# Questions for an antibody interface on a YcfA family protein

Target, YcfA family protein from Halobacteria: MAKGTFSGKEIVKVMVNSGIYEWDRTNGDHAILRWEPPADHDSDARTVPVPLHDEVNMGTLRSIAEQAGAKDFDEFCAWIKRNR

Starting antibody Fv, with chains H: and L: each numbered sequentially: VH: QVQLVQSGAEVKKPGSSVKVSCKASGGTFGRSYVSWVRQAPGQGLEWMGRINFYTGRTNYAQKFQGRVTITADESTSTAYMELSSLRSEDTAVYYCASNEQNEDLFPGTLSIWGQGTMVTVSS VL: DIQMTQSPSSLSASVGDRVTITCRASQGILFLLAWYQQKPGKAPKLLIYDASSLYTGVPSRFSGSGSGTDFTFTISSLQPEDIATYYCQQGSGRRYTFGGGTKVEIK

Computed backbone of the complex, before any changes:
Amino acid sequence: MAKGTFSGKEIVKVMVNSGIYEWDRTNGDHAILRWEPPADHDSDARTVPVPLHDEVNMGTLRSIAEQAGAKDFDEFCAWIKRNR
Amino acid sequence: QVQLVQSGAEVKKPGSSVKVSCKASGGTFGRSYVSWVRQAPGQGLEWMGRINFYTGRTNYAQKFQGRVTITADESTSTAYMELSSLRSEDTAVYYCASNEQNEDLFPGTLSIWGQGTMVTVSS
Amino acid sequence: DIQMTQSPSSLSASVGDRVTITCRASQGILFLLAWYQQKPGKAPKLLIYDASSLYTGVPSRFSGSGSGTDFTFTISSLQPEDIATYYCQQGSGRRYTFGGGTKVEIK
Repeated sequence: MAKGTFSGKEIVKVMVNSGIYEWDRTNGDHAILRWEPPADHDSDARTVPVPLHDEVNMGTLRSIAEQAGAKDFDEFCAWIKRNR
Repeated sequence: QVQLVQSGAEVKKPGSSVKVSCKASGGTFGRSYVSWVRQAPGQGLEWMGRINFYTGRTNYAQKFQGRVTITADESTSTAYMELSSLRSEDTAVYYCASNEQNEDLFPGTLSIWGQGTMVTVSS
Repeated sequence: DIQMTQSPSSLSASVGDRVTITCRASQGILFLLAWYQQKPGKAPKLLIYDASSLYTGVPSRFSGSGSGTDFTFTISSLQPEDIATYYCQQGSGRRYTFGGGTKVEIK
């Protein structure tokens, strides 16, 4: 897969415009995104901090994908790229 | 372009409730949030709450928590705001506001507005 | 809820003047700030989003700047049609907040 670079703004916009994640609050230079499971679901809620840097490094991007519950990092990146 | 069309003016007695509608015309709300904003005569804008049209989740300003209920009907592309226990200071124009997903805006940016609904609370 | 302190509450200026309006947030909101224009009897209109981005169709004499807690809205050369009330609004998180508004008049 070709390496992509994403800004924090791009990542947050794709995630919140999916309608699944909500911007819960701001913490410093981070957007704190939240996914709430349906009431009858036995999954825990997810909290995903995303730094609003112009270029999010690869390690941070992997952490975002993991916290967002992505099972495949390359698919997560492709999803961001398709919707940015 | 989507237009937001609101229900007509209402005159209400103190202690009653009012329910205002906001229909998306020329499109749908999709996965957008719909906000409700009011403005008393001669006063500023006051955000009341929002609903995520996709999940149905709501968030309310602290001032209105417990008195306001915002709902959505996806099948008719209509959002509703109900304000209970009305008092004379609730006399205001009530707006719905949103944005379109194709505008590439964050949810909190309100690019499209309904025409407003005047609610008068008097004895 | 995040408080938005907008100033001044009103101002009077001549055609061609530079007009500046400020907003301060009670806590950091990054760039999630919008500016609206409202004329009497009309719904508000979006002018500036994301602190500094000009909305489609808005004249270039309108601009915004700032991030974090301190934001500025500027009309570079006031025109007669700019008589209106202007509002800032933070759109971060789950609950939004408007500033108190600034009524702009021509003297």

Both the structures and the binding outcomes below are computed from predicted interfaces, and none has been measured.

## First light-chain loop and third heavy-chain loop

What happens with L to Q at position L:32? This residue sits in the first light-chain loop, where the leucine rests against target W23.

Prediction: the mutation is computed to be favorable, and Q at L:32 enters the parent sequence. The glutamine keeps the contact with target W23. Nearby, L:F31 now also reaches W23 and L:S92 forms a hydrogen bond to target T26, while L:H-chain neighbor H:D104 loses its packing on target K13. The gains around the site may account for the result, since the residue's own contact hardly changes.

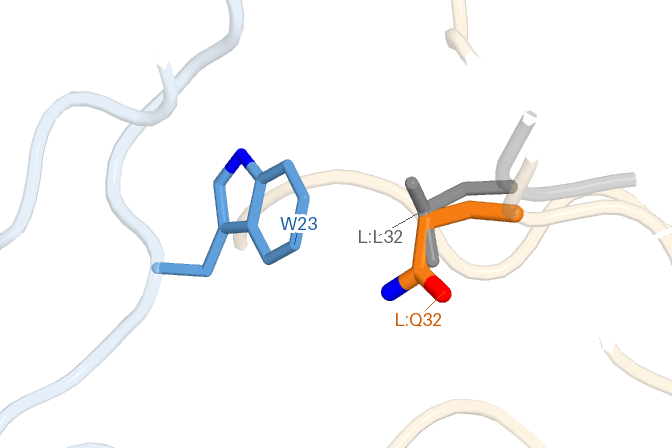
L to Q at position L:32, with the old side chain in gray, the new one in orange and target W23 in blue. The close-ups each come from a single predicted structure, whose polar contacts are dashed; the discussion ignores those that don't recur across predictions.

Does the charge matter in D to T at position H:104? In the third heavy-chain loop, this aspartate forms a salt bridge with target K13, and its backbone hydrogen-bonds to the same lysine.

Prediction: the design is about as likely to bind as the parent sequence, by the model, so D stays. Threonine has no charge and the salt bridge disappears, but the backbone hydrogen bond to target K13 remains. The salt bridge probably adds little to the prediction here.

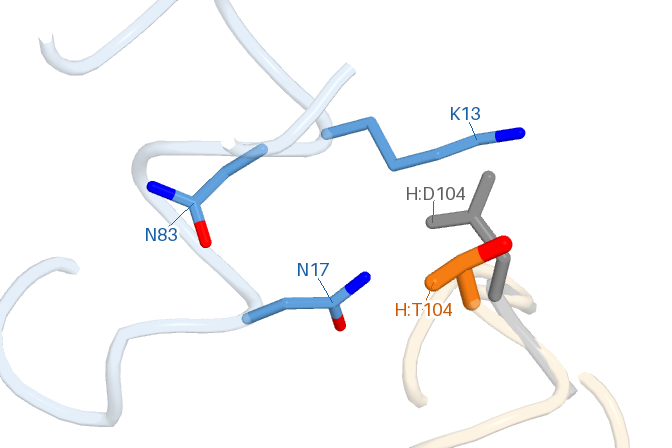
D to T at position H:104, shown with target K13, N17 and N83.

What if three loops change at once: Y to K at position H:33, F to D at position H:106 and R to H at position L:94? H:Y33 hydrogen-bonds to target E22. H:F106 lies against target K9, V12, K13, V16 and W23. L:R94 forms salt bridges with target E22 and D24, and sits near the like-charged target R34.

Prediction: the combination is expected to reduce affinity by a large margin, and the parent sequence is unchanged. The model finds no reliable placement for the altered antibody, so there are no new contacts to interpret. Putting a charged aspartate where phenylalanine met a largely greasy patch is a plausible contributor, but the three mutations cannot be separated.

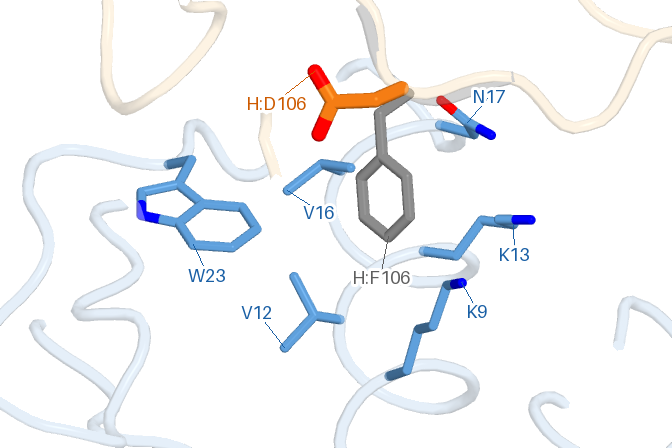
F to D at position H:106, laid onto the earlier design's pose, with target K9, V12, K13, V16, N17 and W23.

## Second heavy-chain loop, third light-chain loop and first heavy-chain loop

Can a greasy side chain stand in for a charged one, with R to M at position H:57? This arginine, in the second heavy-chain loop, packs against target E36 and hydrogen-bonds to its backbone.

Prediction: the mutation is predicted to impair binding, and R is kept. Methionine has only marginal contact with target E22 and E36, and the hydrogen bond is gone. A hydrophobic side chain is probably a poor match for this acidic surroundings.

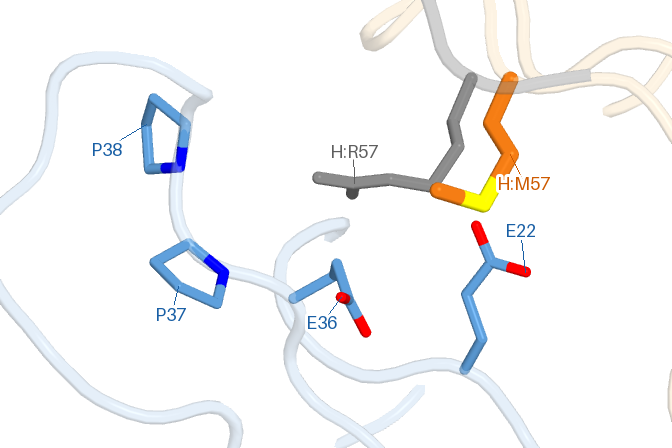
R to M at position H:57, with target E22, E36, P37 and P38.

Is there room for a side chain in G to Q at position L:93? The glycine belongs to the third light-chain loop and only grazes target W23, D24 and R25.

Prediction: the design is less likely to bind, by the model, and the glycine stays. The glutamine does pack on target R25, but H:Y54 loses its contact with target G19 and L:S92 loses its hydrogen bond to target T26. The added bulk may disturb the fit more than its new contact repays.

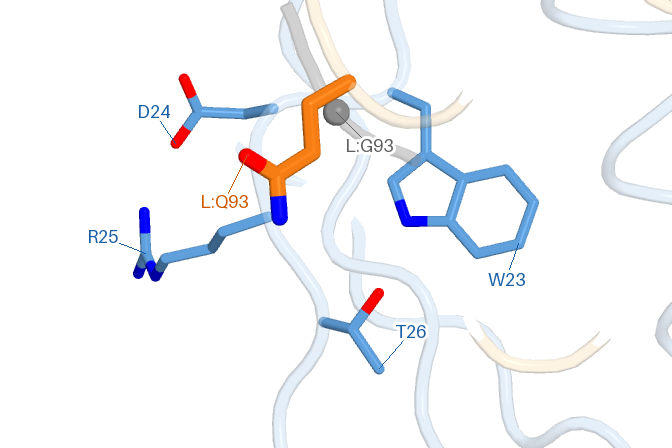
G to Q at position L:93, with target W23, D24, R25 and T26.

What does a positive charge do in the first heavy-chain loop, with Y to R at position H:33? The tyrosine hydrogen-bonds to target E22.

Prediction: the mutation is expected to enhance affinity by a large margin, and R at H:33 joins Q at L:32 in the parent sequence. The arginine forms a salt bridge with target E22, and its side chain hydrogen-bonds to the backbone of target V16 and Y21. Around it, H:R31 packs on target S18, H:N52 hydrogen-bonds to target E22 and H:Y54 reaches target I20. Some light-chain contacts are lost, including the hydrogen bond from L:S92 to target T26. The likely reason for the gain is charge: a positive side chain suits the negative E22.

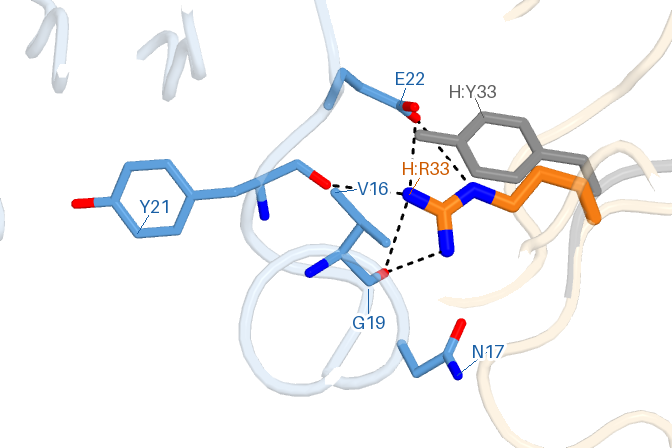
Y to R at position H:33, with target V16, N17, G19, Y21 and E22.

## Light-chain aromatic and the edges of the second heavy-chain loop

Would a hydroxyl help in F to Y at position L:31? This phenylalanine, in the first light-chain loop, packs on target K9 and W23.

Prediction: the mutation is computed to be unfavorable, so F remains. Tyrosine keeps target K9 and gains L52 but loses W23. Elsewhere, H:R33 and L:L30 pick up packing on target V16 and D29, while the backbone of H:D104 loses its hydrogen bond to target K13. The added polar group may suit this partly hydrophobic spot less well than a plain aromatic ring.

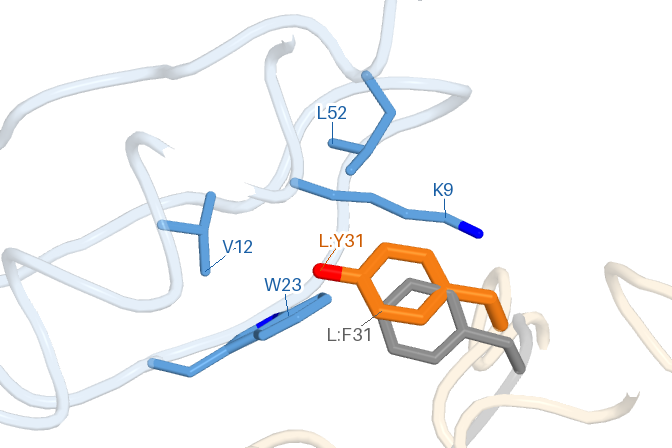
F to Y at position L:31, with target K9, V12, W23 and L52.

Is the glutamine still needed, or does Q to L at position L:32 do as well in the current parent sequence? L:Q32 packs on target W23.

Prediction: binding is predicted to be essentially unchanged, and Q is retained. Leucine makes the same contact with target W23, L:R94 gains packing on target D24, and L:F31 loses W23. The preference for glutamine seen in the starting antibody does not reappear here, so it probably depends on the surrounding sequence.

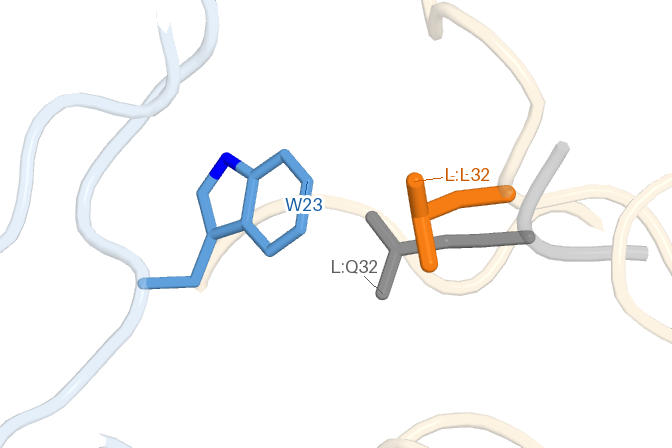
Q to L at position L:32, with target W23.

How much does one methyl group count in T to S at position H:55? The threonine, in the second heavy-chain loop, lies at the fringe of the interface, close to target G19.

Prediction: the design is neither more nor less likely to bind to any clear degree, by the model, and T stays. Serine has no lasting contact with the target. With so little contact to begin with, a small trim probably has little to disturb.

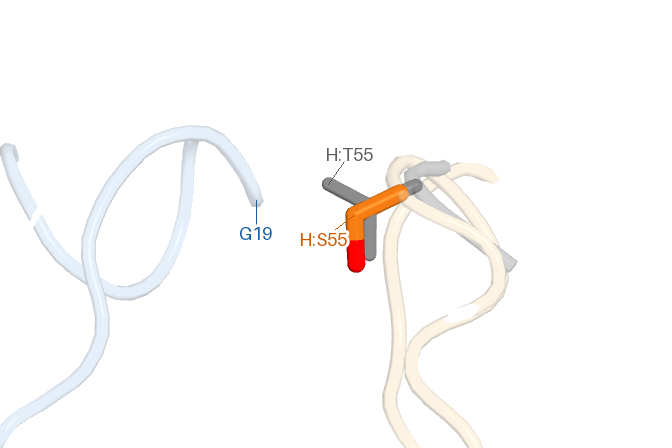
T to S at position H:55, with target G19.

What about a polar but uncharged residue, with R to N at position H:57? In the current parent sequence, the arginine packs on target E36, forms a salt bridge with it, and hydrogen-bonds to the backbone of target E36 and P37.

Prediction: the mutation is expected to leave affinity about where it is, and R is kept. Asparagine makes no stable contact with the target, and L:R94 is no longer close to the like-charged target R34. The lost contacts alone would suggest a penalty, so they do not explain the neutral result.

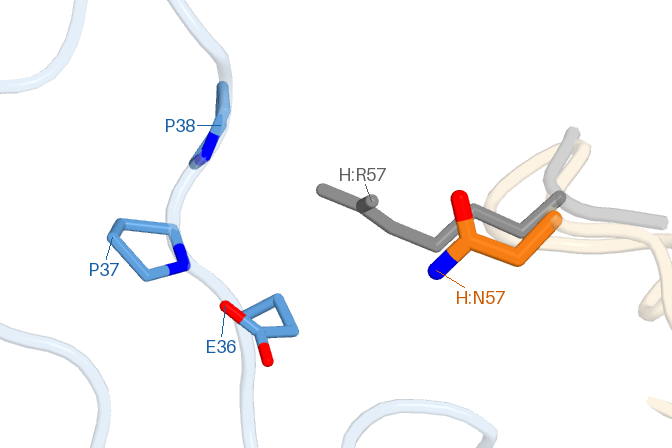
R to N at position H:57, with target E36, P37 and P38.

## Light-chain position 30, and the rims of the heavy-chain loops

Does a larger hydrophobic residue gain anything in L to F at position L:30? The leucine, in the first light-chain loop, packs on target W23 and T26.

Prediction: the design is computed to be neutral, and L stays in the parent sequence. Phenylalanine keeps both contacts and adds target D29 and L52. The wider contact brings no predicted benefit, which suggests that extra size is not limiting at this position.

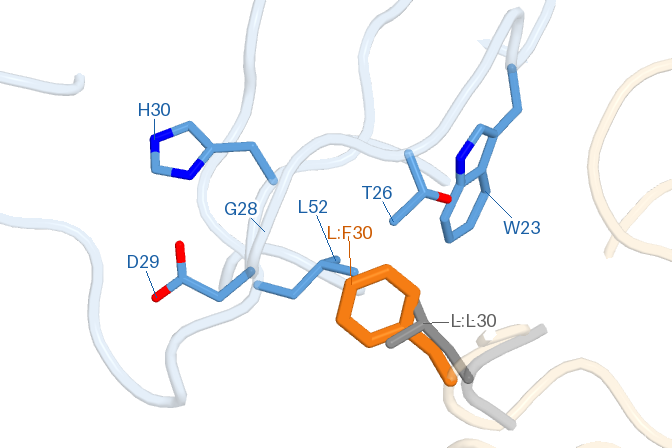
L to F at position L:30, with target W23, T26, G28, D29, H30 and L52.

Can the third heavy-chain loop do without one side-chain hydrogen bond, with Q to P at position H:101? The glutamine's side chain bonds to the backbone of target N17.

Prediction: binding is predicted to hold at about the same level, and Q is kept. Proline has no steady contact with the target, so the hydrogen bond is lost without a visible cost. That bond is probably a minor contributor.

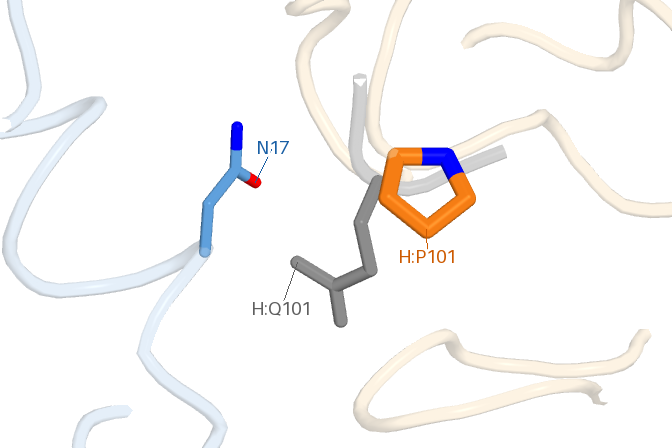
Q to P at position H:101, with target N17.

Does a smaller polar residue behave differently, with R to T at position H:57? The arginine still has its packing and salt bridge with target E36 and its hydrogen bonds to the backbone of target E36 and P37.

Prediction: the mutation is computed to make no clear difference, and R remains. Threonine does not hold on to the target. L:R94 gains packing on target D24 and moves out of reach of the like-charged target R34, changes that may offset part of the loss.

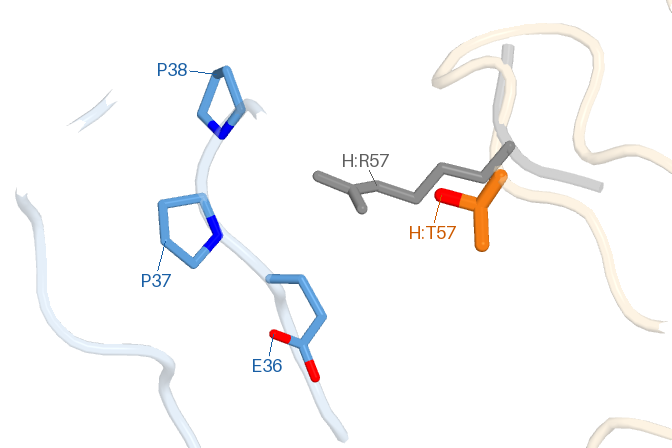
R to T at position H:57, with target E36, P37 and P38.

What if a negative charge replaces the greasy side chain, with L to E at position L:30? The leucine packs on target W23 and T26.

Prediction: the design is about equally likely to bind, by the model, and L is kept. Glutamate gives up both contacts and packs on target L52 instead. The position appears tolerant of side-chain character, though the contacts do not show why a charge is accepted so easily.

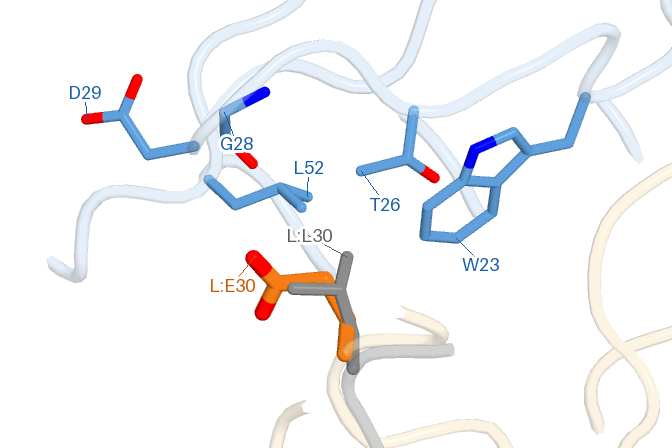
L to E at position L:30, with target W23, T26, G28, D29 and L52.

## Heavy-chain aromatics and the tip of the third loop

How do larger rings fare when R to H at position H:31, Y to W at position H:54 and F to W at position H:106 come together? H:R31 packs on target S18 and hydrogen-bonds to its backbone. H:Y54 packs on target G19 and I20. H:F106 covers target K9, V12, K13, V16 and W23.

Prediction: the combination is predicted to impair binding severely, and none of it is carried forward. Histidine keeps the packing on target S18 but not the hydrogen bond, the tryptophan at H:54 loses target I20, and the one at H:106 touches the same residues as before. The added bulk of two tryptophans may strain the fit, but no single mutation can be blamed.

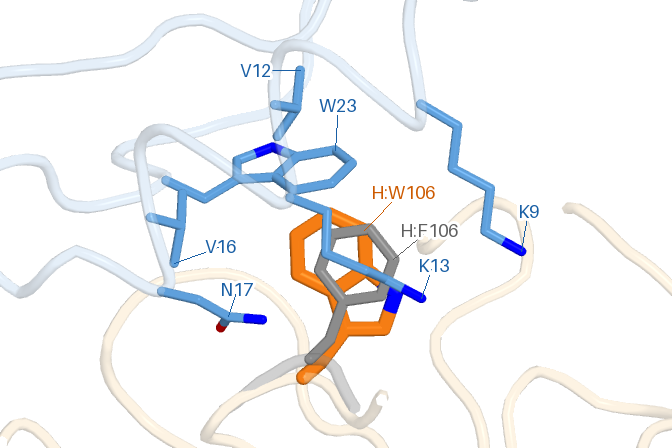
F to W at position H:106, with target K9, V12, K13, V16, N17 and W23.

What follows from P to V at position H:107, F to L at position L:31 and R to Y at position L:94? H:P107 packs on target V16. L:F31 packs on target K9 and W23. L:R94 forms a salt bridge with target D24 and lies near the like-charged target R34.

Prediction: taken together, the mutations are expected to reduce affinity, so the parent sequence stands. Valine packs on target N17 and its backbone hydrogen-bonds there. Leucine keeps only a slight touch on target K9. Tyrosine packs on target E22 and D24 and hydrogen-bonds to D24, but cannot form a salt bridge. H:R57, H:D104 and H:F106 each lose a contact too. Loss of the aromatic ring and of the positive charge may both contribute; the design does not separate them.

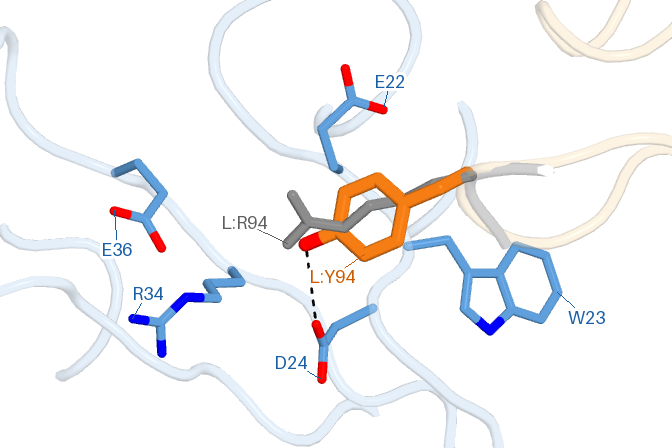
R to Y at position L:94, with target E22, W23, D24, R34 and E36.

Can smaller side chains serve at three places, with F to I at position H:106, P to A at position H:107 and L to A at position L:30? H:F106 packs on target K9, V12, K13, V16 and W23, H:P107 on target V16, and L:L30 on target W23 and T26.

Prediction: the trio is computed to be favorable, and all three mutations enter the parent sequence. Isoleucine keeps target K13, V16 and W23 but gives up K9 and V12. The backbone of H:A107 hydrogen-bonds to target N17, and L:A30 makes only light contact. Elsewhere, H:R33 packs on target V16, L:F31 on target L52, and L:G93 pairs backbone to backbone with target W23, while H:D104 loses its backbone bond to target K13. Smaller side chains may let the chains settle closer, but the share of each mutation is unknown.

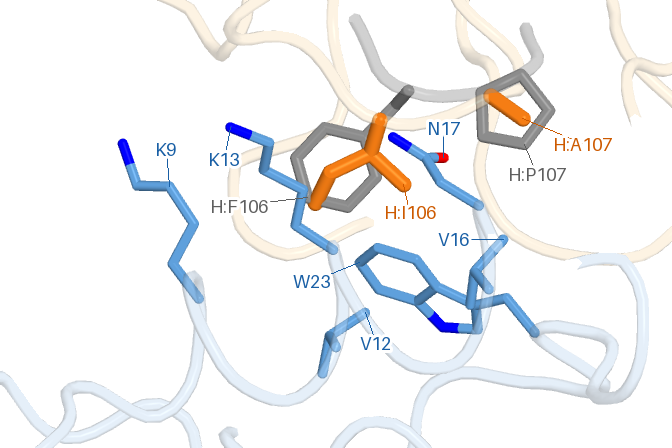
F to I at position H:106 and P to A at position H:107, with target K9, V12, K13, V16, N17 and W23.

Do polar replacements add to this, with E to Y at position H:103, A to Q at position H:107 and R to N at position L:94? H:E103 barely meets target K13. The backbone of H:A107 hydrogen-bonds to target N17. L:R94 packs on target D24 and forms salt bridges with target D24 and E36, with like-charged R34 close by.

Prediction: this design is less likely to bind, by the model, and the parent sequence keeps E, A and R. The backbone of H:Y103 gains a hydrogen bond to target K13, and H:Q107 packs on target V16 and N17 while keeping its backbone bond. L:N94 hydrogen-bonds to target D24 but has no charge for a salt bridge. H:I106 loses target V16, and L:G93 loses its backbone pairing with target W23. The missing charge at L:94 is one plausible cause among three mutations.

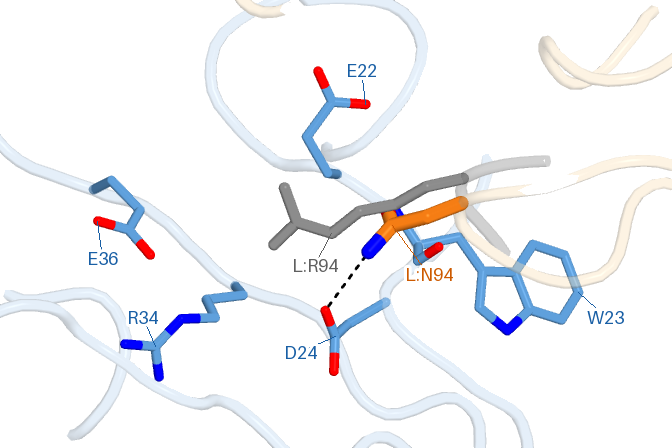
R to N at position L:94, with target E22, W23, D24, R34 and E36.

## The whole interface

Which sequence does the model favor overall? It is the parent sequence that combines R at H:33, I at H:106, A at H:107, A at L:30 and Q at L:32, and it is predicted to bind far better than the starting antibody.

Best design by prediction: VH: QVQLVQSGAEVKKPGSSVKVSCKASGGTFGRSRVSWVRQAPGQGLEWMGRINFYTGRTNYAQKFQGRVTITADESTSTAYMELSSLRSEDTAVYYCASNEQNEDLIAGTLSIWGQGTMVTVSS VL: DIQMTQSPSSLSASVGDRVTITCRASQGIAFQLAWYQQKPGKAPKLLIYDASSLYTGVPSRFSGSGSGTDFTFTISSLQPEDIATYYCQQGSGRRYTFGGGTKVEIK

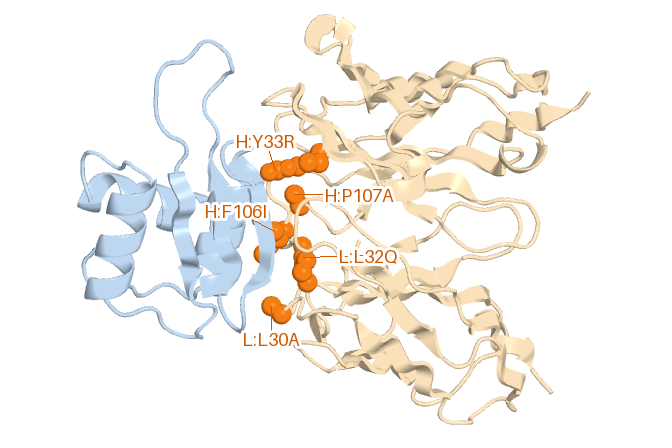
The whole final complex, with the target in pale blue, the binder in pale orange and the side chains that differ from the start as orange spheres.

What does this target want from a binder? The predictions favor positive charge facing target E22. Arginine at H:33 gives the clearest single gain, and H:R50 also forms a salt bridge with E22. Lysine at H:33 appears only in a failed combination, so it is not fairly tested.

They also favor a hydrophobic side chain at H:106 against target K13, V16 and W23. Isoleucine belongs to the best design, while aspartate and tryptophan appear only in combinations with large predicted losses. At H:107, alanine accompanies a gain, and valine and glutamine accompany losses, so a small residue is a reasonable but unproven choice.

On the light chain, the predictions favor phenylalanine at L:31, near target K9, W23 and L52: tyrosine alone is unfavorable, and leucine is part of an unfavorable group. Glycine at L:93 is worth keeping, since glutamine there is predicted to impair binding. Arginine at L:94 faces target D24 and E36, and every design that replaces it does worse, though always alongside other mutations.

Other positions leave more freedom. L:30 accepts phenylalanine or glutamate without clear change, and alanine within the favorable trio. Glutamine at L:32 helps in the starting antibody but is matched by leucine later. H:55, H:101 and H:104 each tolerate the one replacement tried. At H:57, methionine is unfavorable in an earlier parent sequence, while asparagine and threonine are neutral in a later one, so the arginine looks useful but not essential.

What is best avoided, by these predictions, is a bulky side chain at L:93 and a greasy one at H:57. Caution also fits a charge at H:106 or the loss of positive charge at L:94, where the evidence comes only from combined mutations.